The target is 4-hydroxy-4-methyl-2-oxoglutarate aldolase from Gammaproteobacteria.

Target sequence: MNTPDISDLYYSLPVIVDFNAYGKKDLVSGKIETVSCLNDNSKVREVLSTDGTNSILIVDGHASKEVALMGDKVAGIAKENKWEAVVINGYIRDVEHLHNIDLGIYALGTSPKKSNKENKGEISVDIQVQGVDIKPGYWAYIDQNGIIISPEELKINS

Starting minibinder: MSKEELIEELIKFIREVKKKAEPMKPFAIILEDDVVEFAEEGKYEIAVDTALSQSKHQIKKYKGQKEMTKEGKAEYEFALKVKEEIEKN

The two are predicted to dock like this:
Amino acid sequence: MNTPDISDLYYSLPVIVDFNAYGKKDLVSGKIETVSCLNDNSKVREVLSTDGTNSILIVDGHASKEVALMGDKVAGIAKENKWEAVVINGYIRDVEHLHNIDLGIYALGTSPKKSNKENKGEISVDIQVQGVDIKPGYWAYIDQNGIIISPEELKINS
Amino acid sequence: MSKEELIEELIKFIREVKKKAEPMKPFAIILEDDVVEFAEEGKYEIAVDTALSQSKHQIKKYKGQKEMTKEGKAEYEFALKVKEEIEKN
Repeated sequence: MNTPDISDLYYSLPVIVDFNAYGKKDLVSGKIETVSCLNDNSKVREVLSTDGTNSILIVDGHASKEVALMGDKVAGIAKENKWEAVVINGYIRDVEHLHNIDLGIYALGTSPKKSNKENKGEISVDIQVQGVDIKPGYWAYIDQNGIIISPEELKINS
Repeated sequence: MSKEELIEELIKFIREVKKKAEPMKPFAIILEDDVVEFAEEGKYEIAVDTALSQSKHQIKKYKGQKEMTKEGKAEYEFALKVKEEIEKN
């Protein structure tokens, strides 16, 4: 079931739009883990280096254009750890390689600049993206049309 | 032991584990990448803090699981050893 069909069934659920898709995988869903960080991808690297089975990481990078928060090495590790997708409210790099990674990868855009790594940021915190409140343990449903956020897993098996 | 000496020993330890691993451990790849970069830049305090943070997160993640794959168990055991090496300093 794609996000338009889900939205038709659950019209009141909040939607996040205007993210671009960069990964090989699309039409994904999973339980949300969160990171909040500013120009420092230390916590993104830390979380994605753990098992991500049935999970989606949503990173609130505060839409900062200053640095890329993820490149191909980290995305490859996320795939190896079975993450369904990574959503970056911010910017990424190495996009020519990301297309080959069987992972949902969604971001505002691209930047060639390397992130700081000063062990800053927060894991498993409440975040807000485009005015949408997101808590760890919520669910995301994502394709090229947008991101649907739900407090609970949806009953959409077809 | 100084933080520099601890990190130099930790790098040796990580590299030995990686040589013996099949398949490769994703956590060990990320940890080595960060720790080696910090050591080359002389940032030993950040290297120790990062290694400890990443190891604790790995341990916490696996504590909540009912079952682990063979790969997950290997990552968990590696994380325990990294944390132990740092804390016995």

All structures and effects on binding described here are computed predictions, not measurements.

The first step, F27Y, scores far below the starting design. Binder F27, on helix 2, only grazes target S49, and tyrosine does the same. The added hydroxyl may be poorly accommodated, but the contacts do not account for so large a penalty.

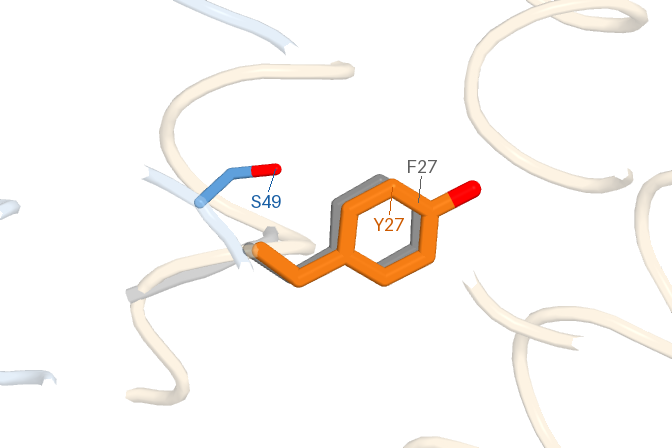
F27Y beside target S49, with the old side chain in gray, the new one in orange and target residues in blue. Throughout, dashed lines are the polar contacts of just the one model drawn; the text counts only contacts that most of the models share.

F38A, farther along helix 2, is predicted to be strongly beneficial. The phenylalanine rests against target K117, whereas alanine makes no lasting contact. Binder K43 gains a salt bridge to target E118, and binder D34 gives up its bridge to K117 while packing against target R45. Binder D33 loses its bridge to R45 and its packing on target K73. The bulky ring may have kept the binder from settling against this charged loop. The variant becomes the working design.

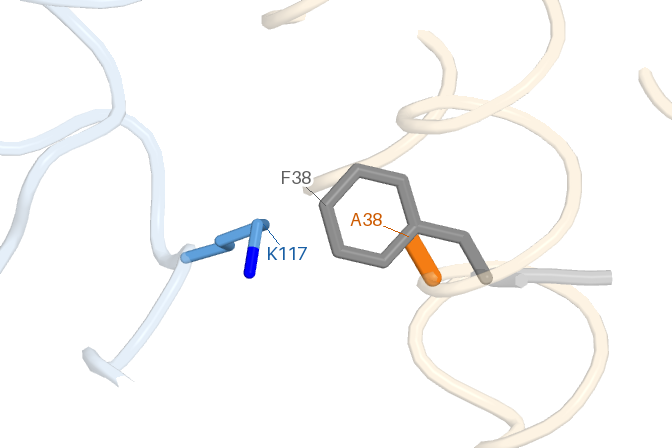
F38A and target K117.

D34L underperforms severely in silico. Binder D34 lies against target R45 and forms a salt bridge with it; with leucine, the model cannot place the binder reliably. Leucine is similar in size but cannot pair with a guanidinium group, which suggests that the negative charge matters here. D34 stays.

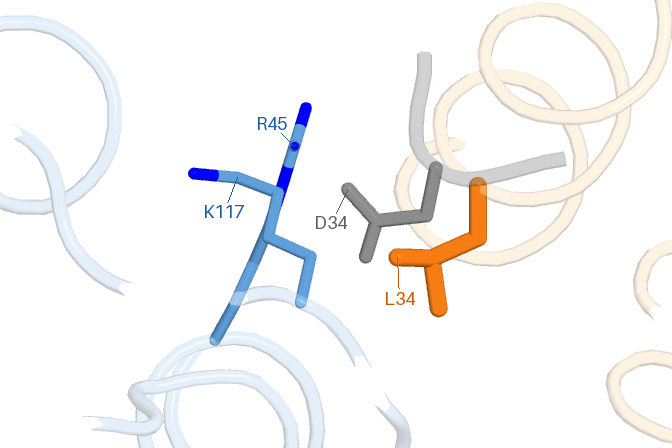
D34L with target R45 and K117.

The pair F13Y/K60S scores above the working design and is carried forward. Neither position, on binder helices 1 and 3 respectively, touches the target consistently before or after. The contacts leave the gain unexplained, and it cannot be assigned to either substitution.

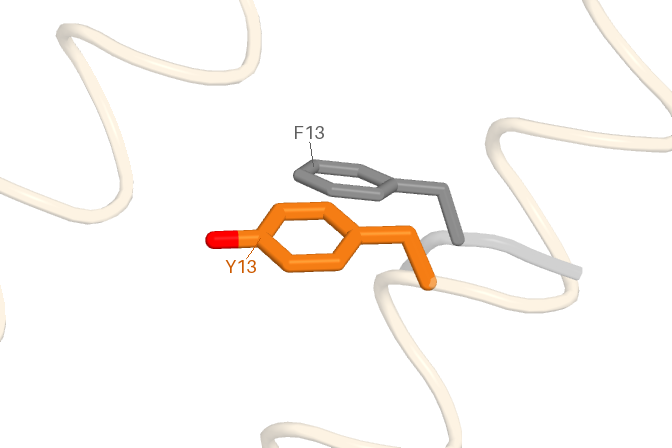
F13Y, with no target residue near enough to be drawn.

K20N/A38I is predicted to be neutral. Binder position 20 lies in a loop and makes no stable contact. I38 reaches target K117, as do binder D34 and E37, while binder D33 packs against target K73. These extra contacts bring no net benefit, and the pair is dropped. Touching K117 from position 38 appears tolerable, so the earlier difficulty may be particular to the larger aromatic ring.

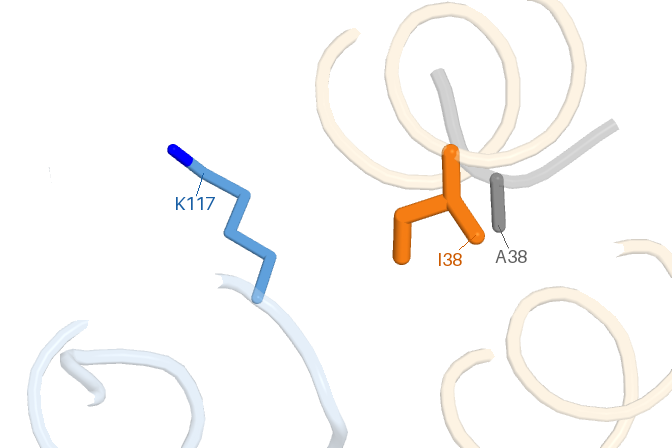
A38I and target K117.

With A39H/Q54F, the design scores below the working design. Binder position 39 stays clear of the target. On helix 3, F54 keeps the glutamine's packing against target E46 and extends it to R45. However, binder P26 loses touch with target N81, and binder Q58 loses its hydrogen bond to the backbone of target S49. Either substitution could be responsible, and neither is kept.

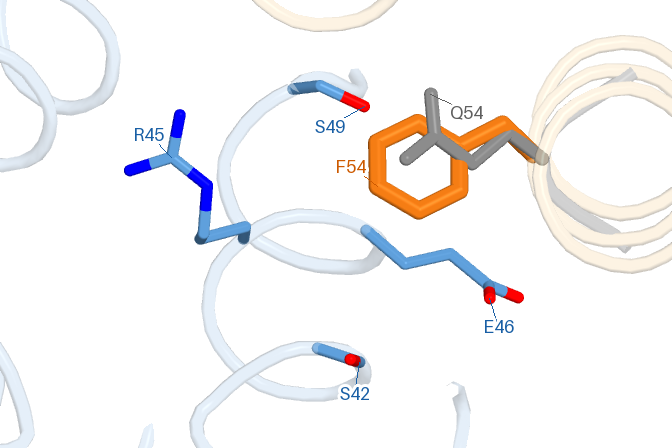
Q54F with target S42, R45, E46 and S49.

Q54F/E75L outperforms the working design in silico and replaces it. F54 again lies against target E46, while position 75, on binder helix 4, has no regular contact. Binder I30 now reaches target V74, binder H57 hydrogen-bonds to target T50, and binder Y62 bonds to the backbone of target D51. Binder Q58 lets go of target S49 and T50. The binder may be seated better, but since Q54F appears in both a losing and a winning pair, it cannot take the credit alone.

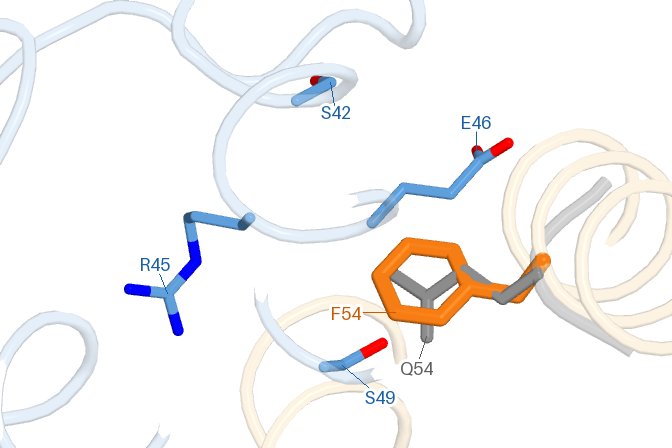
Q54F against the target helix bearing S42, R45, E46 and S49.

D49G, on helix 3, leaves the prediction essentially unchanged. Binder D49 hydrogen-bonds to target N119 through its backbone, and glycine preserves that bond. The carboxylate therefore seems dispensable, although removing it offers no advantage, and D49 is retained.

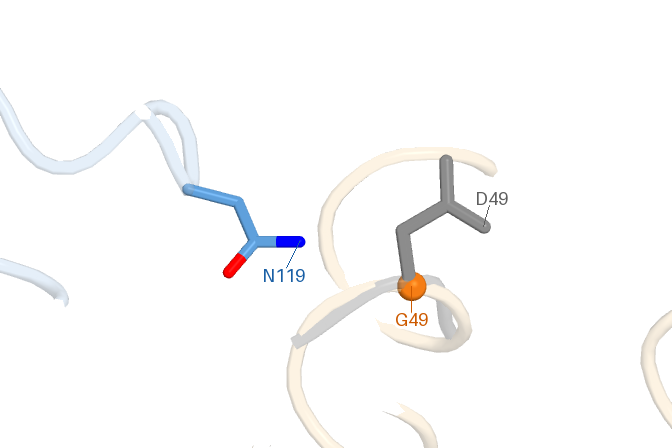
D49G and target N119.

The next step, D49E/Y62R, is predicted to be deleterious. Binder E49 keeps the backbone bond to target N119. Binder Y62 both packs against target D51 and bonds to its backbone, whereas arginine only brushes D51 and N81. The loss of the tyrosine's contacts is the likelier cause, though it is not isolated. A positive charge near an aspartate does not guarantee a salt bridge.

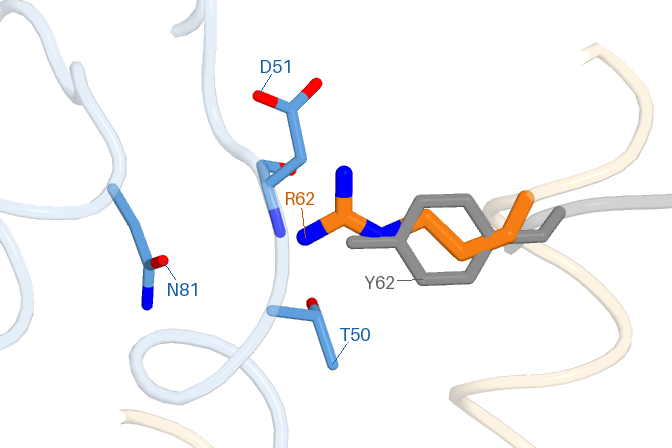
Y62R with target T50, D51 and N81.

D49Q/F54N scores far below the working design. No dependable arrangement of the complex emerges, so the fate of the contacts with target N119 and E46 cannot be read. Because binder position 49 tolerates glycine, suspicion falls more on N54, which is smaller and more polar than phenylalanine and less suited to a helix. The pair is discarded.

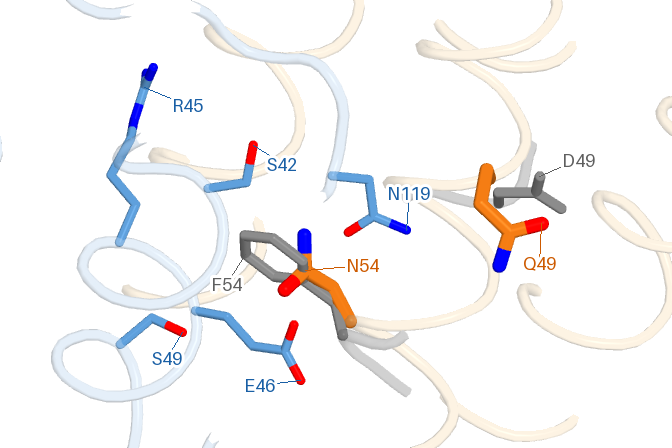
F54N and D49Q with target S42, R45, E46, S49 and N119.

For I46E/Y62L, the predicted effect is strongly deleterious. On helix 3, binder I46 packs against target E118; glutamate keeps that contact and adds hydrogen bonds to the E118 backbone and, through its own backbone, to target N119. Binder T50 also bonds to N119, while binder D49 ceases to. L62, meanwhile, loses hold of target D51 altogether. The new bonds may be outweighed by that loss, or by the cost of placing like charges together at E118.

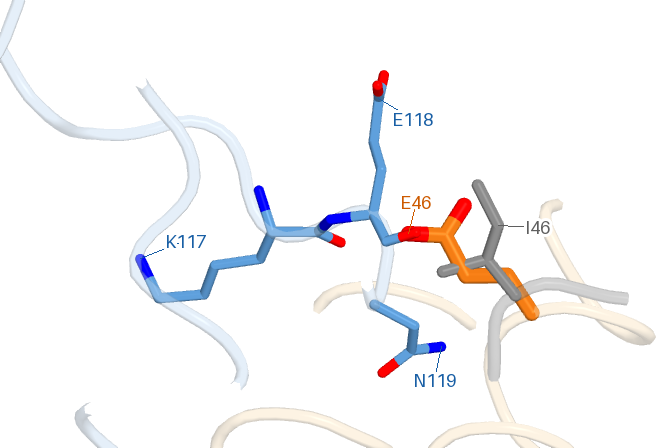
I46E with target K117, E118 and N119.

F54E/S60E underperforms by a wide margin in silico, and the binder's position becomes uncertain. The first substitution puts a carboxylate where phenylalanine lay against target E46, making repulsion a plausible cause. Binder S60 has no persistent contact to lose, but an effect of its new charge cannot be excluded.

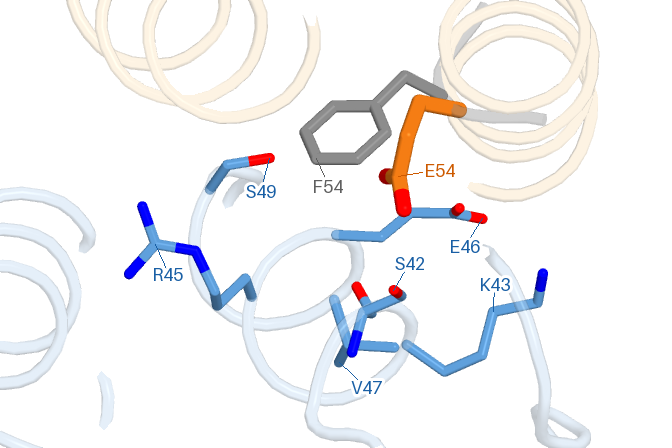
F54E, overlaid on the earlier design's pose, with target S42, K43, R45, E46, V47 and S49.

I46L/H57Y scores level with the working design. Binder L46 packs against target E118 and N119. Like the histidine, binder Y57 nestles among target E46, V47, T50 and I123, but it hydrogen-bonds to target E33 instead of T50. The contact of binder I30 with target V74 and the backbone bond from binder D49 to N119 disappear. These conservative exchanges seem to preserve the overall fit, and they are not adopted.

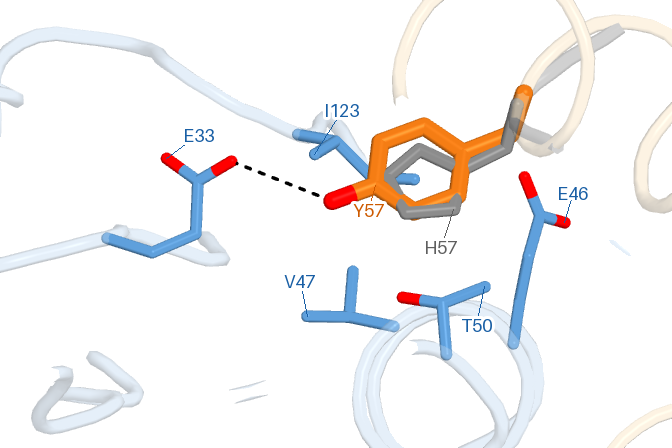
H57Y with target E33, E46, V47, T50 and I123.

P26K makes no appreciable difference in silico. Binder P26, near the start of helix 2, rests on target I77. Lysine keeps this contact and also reaches target E80 and N81, without forming a salt bridge. The wider reach brings no predicted gain, so proline remains.

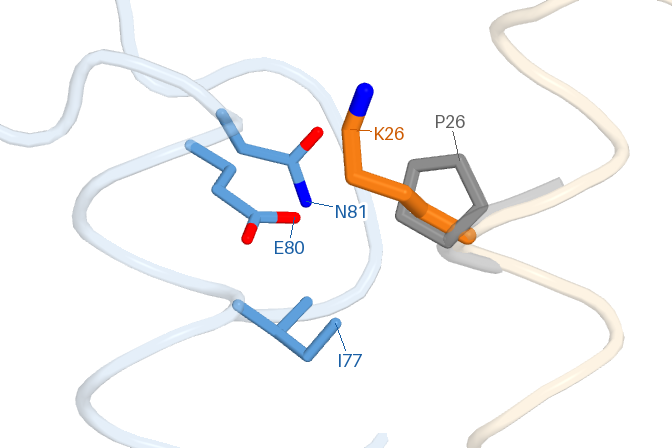
P26K with target I77, E80 and N81.

I30A/F54Y is predicted to be severely deleterious. Binder I30 fits among target R45, S49, V74 and I77, whereas alanine merely skims R45 and S49. Y54 still packs against target E46. Binder D33 switches its salt bridge from target K73 to R45, binder D34 gains one to target K117, and binder H57 bonds to E46. Binder P26 loses target I77, and binder E37 loses its bridge to target K114. Emptying the hydrophobic site beside V74 and I77 is the most plausible cause, although the tyrosine may contribute.

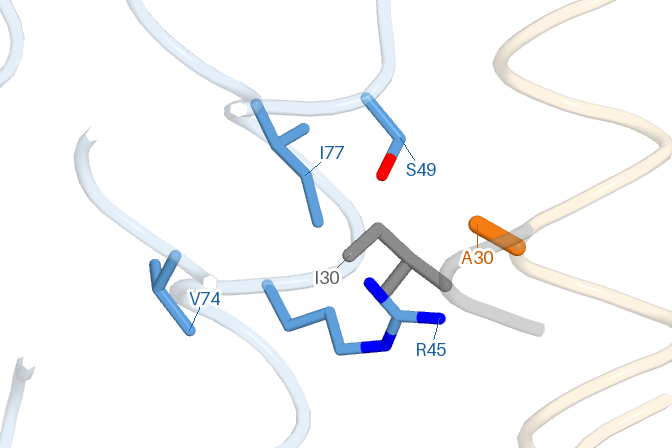
I30A with target R45, S49, V74 and I77.

The best design overall is the one reached with Q54F/E75L, and it also carries F38A and F13Y/K60S. It scores far above the start, with a confidently predicted interface.

Final sequence: MSKEELIEELIKYIREVKKKAEPMKPFAIILEDDVVEAAEEGKYEIAVDTALSFSKHQISKYKGQKEMTKEGKALYEFALKVKEEIEKN

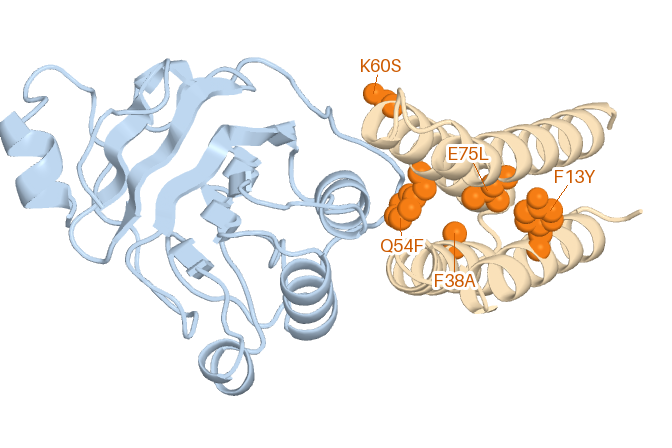
The final complex, with the target in pale blue, the binder in pale orange and side chains that differ from the start as orange spheres.

The predictions favor a binder that presents two helices to this target. On binder helix 2, they favor a substantial hydrophobic side chain at position 30 against target V74 and I77, supported by P26 and F27. Acidic binder residues D33, D34 and E37 meet target K73, R45 and K114, with the most direct evidence for D34. Alanine suffices at binder position 38, and binder K43 in the following loop pairs with target E118.

On binder helix 3, the favored pattern is an aliphatic residue at 46 against target E118, S53 hydrogen-bonding to target K43 and E46, and phenylalanine at 54 over E46. Histidine or tyrosine at 57 fits beside target V47, T50 and I123, while binder K61 and Y62 hold target D51. Binder positions 26 and 49 allow some latitude.

The predictions argue against tyrosine at binder position 27, leucine at 34 and phenylalanine at 38. On the weaker evidence of paired substitutions, they also disfavor shrinking I30, replacing Y62, placing asparagine at 54, and setting glutamate at 46 or 54 beside the target's own acidic residues.